Antibody variants against a Bacillota cold shock protein

This site on a cold shock protein from Bacillota poses a problem of mixed chemistry. Its strands expose a tryptophan and several phenylalanines, with acidic and basic side chains close by, so a binder must cover greasy rings without stranding the neighbouring charges away from water. All structures and outcomes described here were predicted by a model, and none was measured.

Target sequence: MTQGTVKWFNADKGFGFIEIEGGDDVFVHFSAIQGEGFKSLEEGQKVTFDIEQGQRGAQAANVHKA

Starting antibody Fv: VH: QVQLVQSGAEVKKPGASVKVSCKASGYTFIYHVHNWMRQAPGQGLEWMGWIISIIDEIKYADKFQGRVTFTLDTSISTAYMELSRLRSDDTAVYYCAREANSDNNEFDYWGQGTLVTVSS VL: DVVMTQSPLSLPVTLGQPASISCRSSQSLLNGNGYNRLHWYLQKPGQSPQLLIYKGSERFSGVPDRFSGSGSGTDFTLKISRVEAEDVGVYYCMQGSLDGATFGQGTKLEIK

Folding the sequences together gives this model.
């Protein structure tokens, strides 16, 4: 539902942040990445995702590479 | 201003535990990985592990597995390190540090250190 | 297990002269994006460590340009073009790209 661009992703620890227009950066864990292949993202990757409220704040869910 | 302020020096007897606090300010605490290190007198730096605040993921260095526990209180932006069954060779300055908000894993800001002395 | 080896471990230097510190990793620190996750820290006497160089060659904010880092993969070098009295301390390299972090043994720089 939400569109964004990967700001950075730490492949060693499996997490990063997605920037969106007009909002705060959104945390993404590798387990939220959908589709086949390696569960990783690259800086500048366009993605679509849902924002969910996690235990400690908002995070990305159902992340698809666009 | 990014700042990490640690709890004060501690003197402990062998067999006891110590809990060191690391209070963060000037940044969004839960978005940074926090690391713990120690340094025995006259010795080099030794990595103890990290904690990823937003998802409670923890990695302990093998040497400390089973004796060290990392916890957080996100309501006050504070990380804790507890080391149990202390021995005299656990005498050291203990440091917390945050990782930069990037994919490079460098520790850009460090706490001032907490001296823990273990003596009979 | 990644082993980080620094040389020399003790480095007496005449004030105003260059200094060079080597750091070797038992495994390549070059990641798939072309970055080396190798960082240099200085611990001045009585202080906490401070970041000097990250990604092998990038100076952290406020670090003077007399400090430079080079190397890739397994072999890295920190250079100080002209040593000043404030440069005294212990220099550590650290890898942060393999299963946690590993520090080198440290290099103690002293003015002779």
């Amino acid at each position: 539902m939400t569109q964004g661009t990967v700001k950075w992703f730490n492949a060693d620890k499996g997490f990063g942040f997605i920037e969106i227009e007009g909002g705060d950066d959104v945390f993404v864990h590798f387990s939220a990445i959908q589709g086949e292949g390696f569960k990783s993202l690259e800086e500048g990757q366009k993605v679509t995702f849902d924002i969910e409220q996690g235990q400690r704040g908002a995070q990305a869910a159902n992340v698809h590479k666009a | 201003q990014v700042q990490l302020v640690q709890s004060g020096a501690e003197v402990k007897k062998p067999g006891a535990s110590v809990k060191v606090s690391c209070k963060a300010s000037g940044y969004t605490f839960i978005y940074h990985v926090h690391n713990w290190m120690r340094q025995a007198p006259g010795q080099g730096l030794e990595w103890m592990g990290w904690i990823i605040s937003i998802i409670d993921e923890i990695k302990y260095a093998d040497k400390f597995q089973g004796r060290v526990t990392f916890t957080l209180d996100t309501s006050i932006s504070t990380a804790y390190m507890e080391l149990s069954r202390l021995r005299s060779d656990d005498t050291a300055v203990y440091y917390c540090a945050r990782e930069a908000n990037s994919d490079n894993n460098e520790f850009d800001y460090w706490g001032q250190g907490t001296l823990v002395t273990v003596s009979s | 297990d990644v082993v980080m080896t620094q040389s020399p471990l003790s480095l007496p230097v005449t004030l105003g002269q260059p200094a060079s510190i080597s750091c070797r990793s038992s495994q390549s620190l070059l990641n798939g994006n072309g970055y080396n996750r190798l960082h240099w820290y200085l611990q001045k006497p009585g202080q906490s460590p401070q970041l000097l160089i990250y990604k092998g060659s990038e100076r952290f904010s406020g670090v003077p340009d007399r400090f430079s880092g080079s190397g890739s993969g397994t072999d890295f070098t920190l250079k100080i073009s002209r040593v000043e009295a404030e440069d005294v301390g212990v220099y550590y390299c650290m890898q942060g790209s393999l299963d946690g972090a590993t520090f080198g043994q440290g290099t103690k720089l002293e003015i002779k």

Binder residues are marked HC (heavy chain) or LC (light chain), and unmarked residues belong to the target. Numbering is sequential along each chain. Each mutant was compared with the parent sequence, meaning the best design up to that point.

At the start, HC Y31, HC V33, HC I52, HC I54 and HC I55 lay across target F15, F17 and F27. HC E99 paired with K13, HC D56 with R56 and LC R37 with D12, while HC N105 hydrogen-bonded to N10, D12 and K13.

HC E99→W, in CDR-H3, ranked far worse. The glutamate had formed a salt bridge with target K13, which a bulky, neutral indole cannot do. That loss is a plausible cause, although the mutant could not be placed reliably on the target.

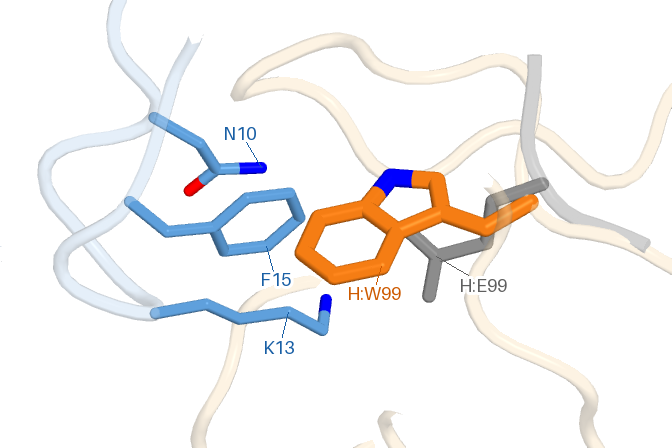
HC E99→W is overlaid on the parent pose near target N10, K13 and F15, with the old side chain gray, the new one orange and target residues blue. Dashes in these pictures mark polar contacts in a single prediction; the discussion ignores those that don't recur across predictions.

The double mutant HC I55→L/HC E99→D was predicted to bind more weakly. In CDR-H2, the leucine kept target F27 but traded H29 for F15. The aspartate still paired with K13, which now lay against LC L98 instead of HC W50. A shorter acid may have repositioned the lysine, but either substitution could have been responsible.

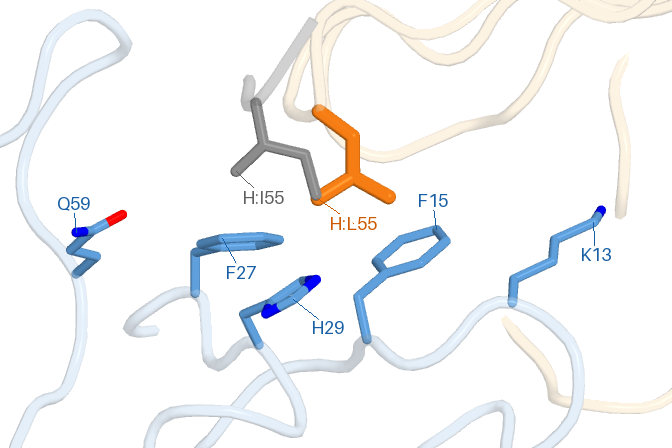
HC I55→L is shown with target K13, F15, F27, H29 and Q59.

With HC E99→S/HC D103→Y, the design ranked far below the parent sequence. CDR-H3 gave up two acids, one paired with target K13 and one resting on N10. No trustworthy pose emerged, so a role for the missing salt bridge remains an inference.

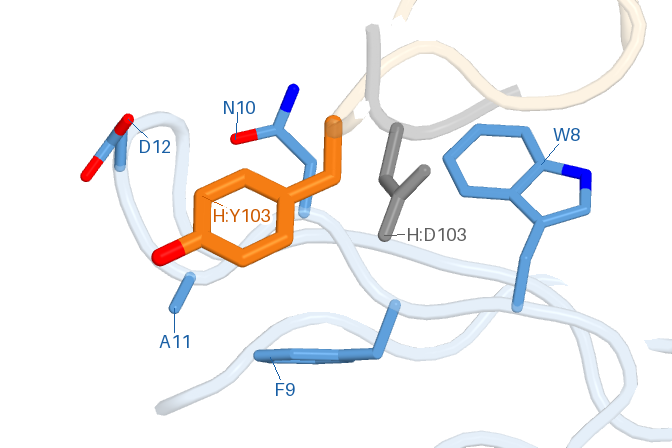
HC D103→Y is shown beside target W8, F9, N10, A11 and D12.

HC I52→P/HC D56→H, both in CDR-H2, was predicted to bind much more weakly. The isoleucine had covered target K13 and F15, and the aspartate had paired with R56. Neither replacement held a lasting contact. Lost packing, lost charge and a backbone constrained by proline could all have contributed.

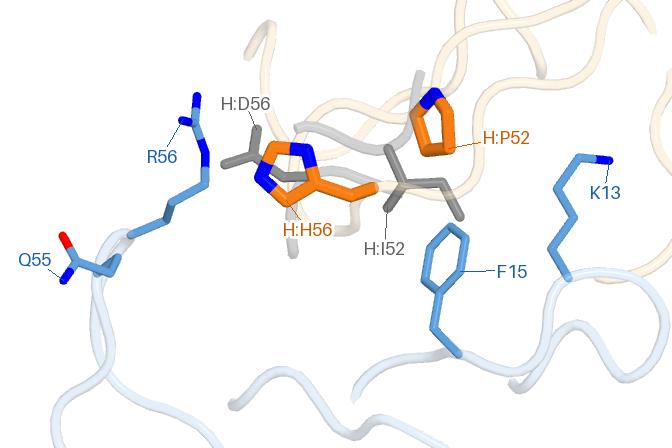
HC I52→P/HC D56→H is shown with target K13, F15, Q55 and R56.

The combination HC E99→W/LC G96→H ranked worse. Tryptophan leaned on target K13 in place of the salt bridge, while the CDR-L3 histidine lost the glycine's faint contact with D12. HC V33 and HC I52 left K13, and HC N105 lost its hydrogen bond to N10. New contacts from HC Y31 to F27 and the A58 backbone, and packing of HC D56 against R56, apparently did not compensate.

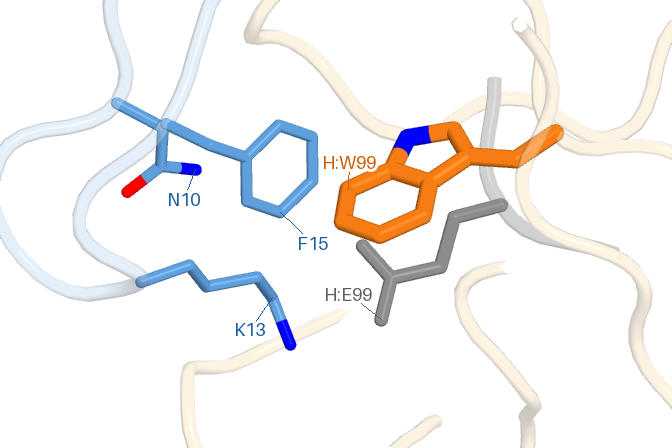
HC E99→W is shown among target N10, K13 and F15.

LC G32→R left the ranking essentially unchanged, and the starting design remained the parent sequence. Neither glycine nor arginine at this CDR-L1 position engaged the target consistently.

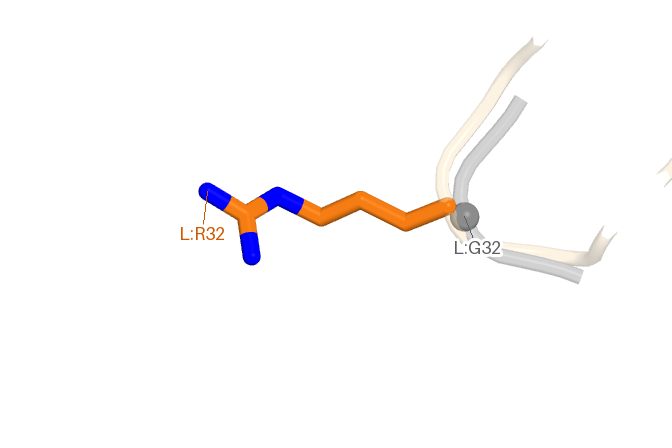
LC G32→R is shown with the earlier binder overlaid on the new pose and no target residue near enough to draw.

HC N101→E/LC L98→A was predicted to bind more tightly, and this mutant became the parent sequence. The CDR-H3 glutamate kept the asparagine's packing against target W8 and added a salt bridge to K7. In CDR-L3, alanine settled against D12, where leucine had found no stable contact, and HC I54 also reached F17. An acid suits a spot beside lysine, and a smaller side chain may have allowed a closer approach, but the two effects were not separated.

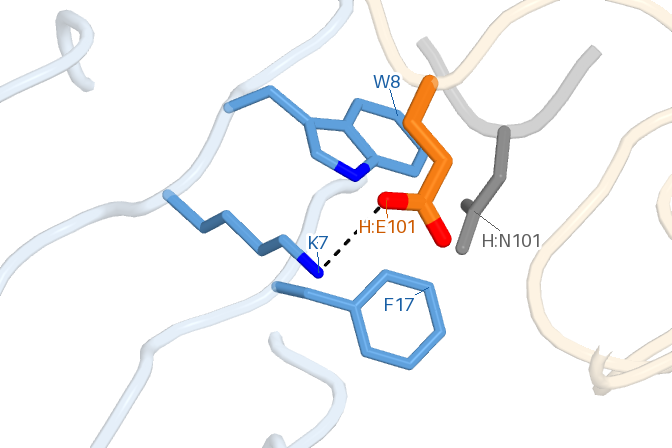
HC N101→E is shown with target K7, W8 and F17.

For HC Y31→F/HC I54→P, predicted binding was weaker. The CDR-H1 phenylalanine kept target F17 and added D25, but proline held only F27, where isoleucine had also covered F17. HC I30 lost its contact with R56 too. Thinner coverage of the aromatic patch is one possible explanation.

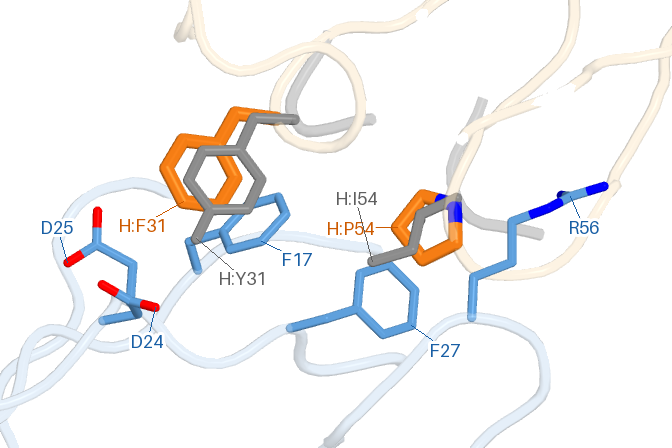
HC Y31→F/HC I54→P is shown with target F17, D24, D25, F27 and R56.

LC R37→N ranked about level with the parent sequence and was not kept. The CDR-L1 salt bridge to target D12 disappeared, as did the contact between HC I30 and R56. Meanwhile LC A98 gained a backbone hydrogen bond to D12 and packing against K13, which may have offset the losses.

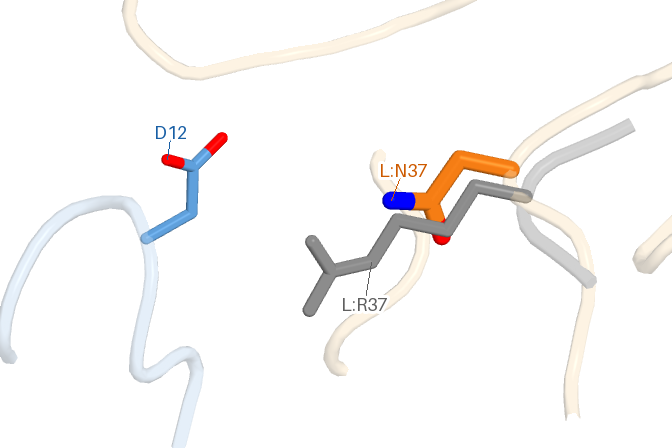
LC R37→N is shown beside target D12.

The mutant LC G32→R/LC G96→A ranked better, and both substitutions were carried forward. Arginine lay against target F38, which glycine had not reached, and HC D103 gained a hydrogen bond to the A11 backbone. The alanine made no persistent contact, whereas its glycine predecessor had grazed D12. Arginine's flat, charged end suits an aromatic ring, yet that substitution alone had not helped the starting design. It may have needed the alanine or the intervening substitutions, or the alanine may have helped by stiffening its loop.

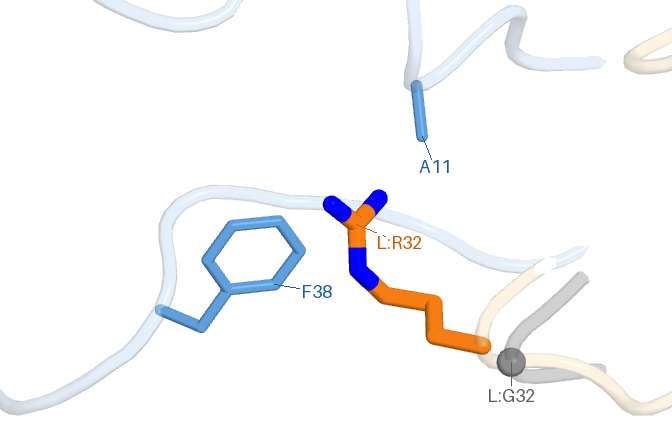
LC G32→R is shown with target A11 and F38.

HC Y31→G/LC R37→K made little difference to predicted binding and was not retained. Tyrosine had rested on target F17 and D25, whereas glycine only brushed W8, F15 and F17. Lysine preserved the salt bridge to D12, and LC N33 gained a hydrogen bond to E42. Either the tyrosine ring contributed little or the light chain made up for it.

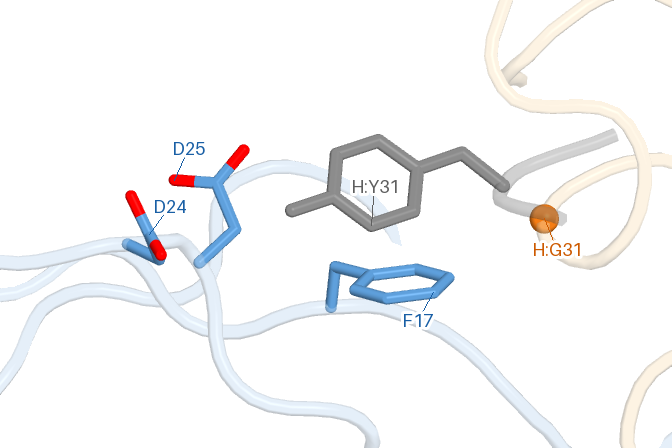
HC Y31→G is shown with target F17, D24 and D25.

After LC S97→N, the ranking was about the same and the parent sequence stood. This CDR-L3 serine had only skimmed target D12 and K13, and asparagine skimmed D12 alone, as might be expected at the margin of an interface.

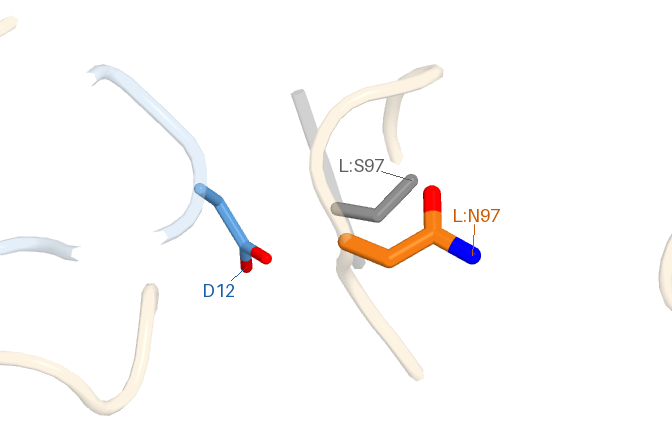
LC S97→N is shown near target D12.

HC Y31→R was predicted to bind more tightly and joined the parent sequence. Arginine kept the tyrosine's packing against target F17 and D25 while adding a salt bridge to D25, and HC I54 extended onto F15. These gains seemingly outweighed the nearby positive charge of K7, the loss of HC I30 and HC T74 contacts with R56, and a broken hydrogen bond from HC D56 to Q55. Because the substitution was made alone, the improvement can be assigned to it.

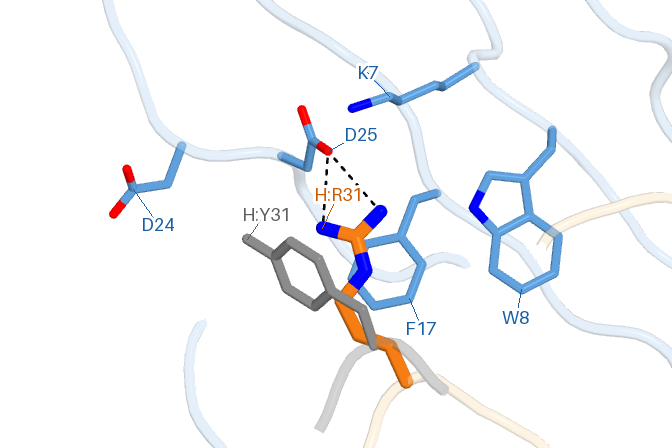
HC Y31→R is shown with target K7, W8, F17, D24 and D25.

LC N33→V/LC S97→I ranked much like the parent sequence and was not adopted. Before and after, the first position only grazed target E42 and the second D12, while a faint contact with K13 vanished. The greasier side chains probably had little surface to bury.

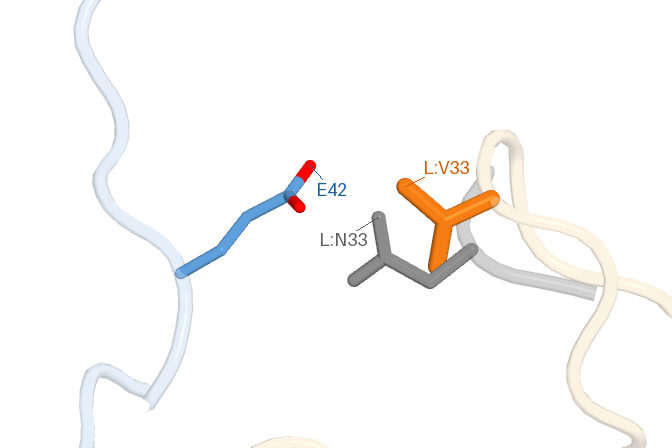
LC N33→V is shown near target E42.

With HC I54→Q/LC R32→I, predicted binding held roughly steady, and the parent sequence stayed in place. Glutamine kept target F27 and hydrogen-bonded to the R56 backbone but gave up F15 and F17, while LC I32 lost the arginine's contact with F38. HC I30 and HC T74 returned to R56 and LC R37 packed against D12, perhaps balancing the exchange.

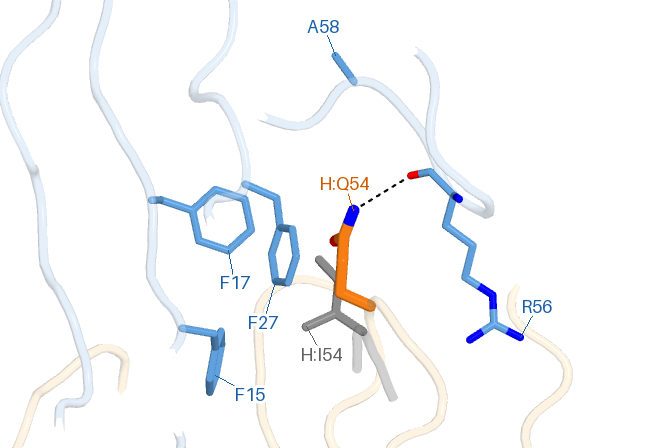
HC I54→Q is shown with target F15, F17, F27, R56 and A58.

The best design overall carried HC Y31→R/HC N101→E/LC G32→R/LC G96→A/LC L98→A. It ranked far better than the start, and its interface was predicted with confidence.

Final sequence: VH: QVQLVQSGAEVKKPGASVKVSCKASGYTFIRHVHNWMRQAPGQGLEWMGWIISIIDEIKYADKFQGRVTFTLDTSISTAYMELSRLRSDDTAVYYCAREAESDNNEFDYWGQGTLVTVSS VL: DVVMTQSPLSLPVTLGQPASISCRSSQSLLNRNGYNRLHWYLQKPGQSPQLLIYKGSERFSGVPDRFSGSGSGTDFTLKISRVEAEDVGVYYCMQASADGATFGQGTKLEIK

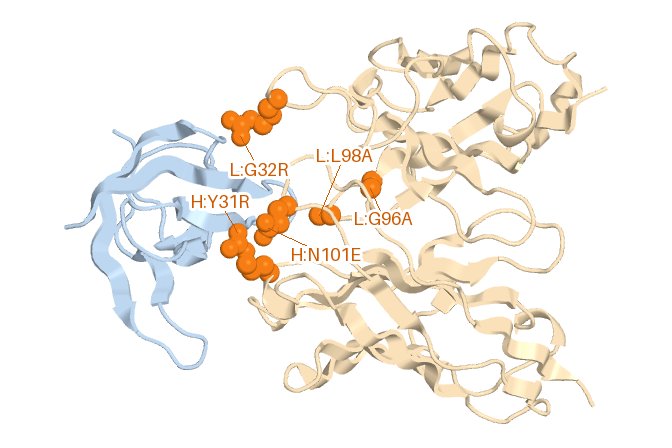
The final complex is shown with the target pale blue, the binder pale orange and side chains that differ from the start as orange spheres.

The predictions favored a binder that surrounds target K13, pairing it with glutamate at HC 99 and flanking it with HC V33, HC W50 and HC I52. Across F15, F17 and F27 they favored isoleucines at HC 52, HC 54 and HC 55, although glutamine at HC 54 was tolerated in one combination. At HC 31 they preferred arginine, which can lie on F17 while pairing with D25.

Around that core, the favored design placed polar CDR-H3 residues, notably HC N105, along target N10 to K13. Glutamate at HC 101, arginine at LC 32 and alanines at LC 96 and LC 98 were favored only as members of pairs. In the final model HC E101 packed and hydrogen-bonded with W8, without its earlier salt bridge to K7. LC 33, LC 37 and LC 97 tolerated the substitutions tried. The predictions argued against replacing HC E99, since every mutant lacking it ranked worse, and against proline at HC 52 or HC 54, though each proline was tried only alongside another substitution.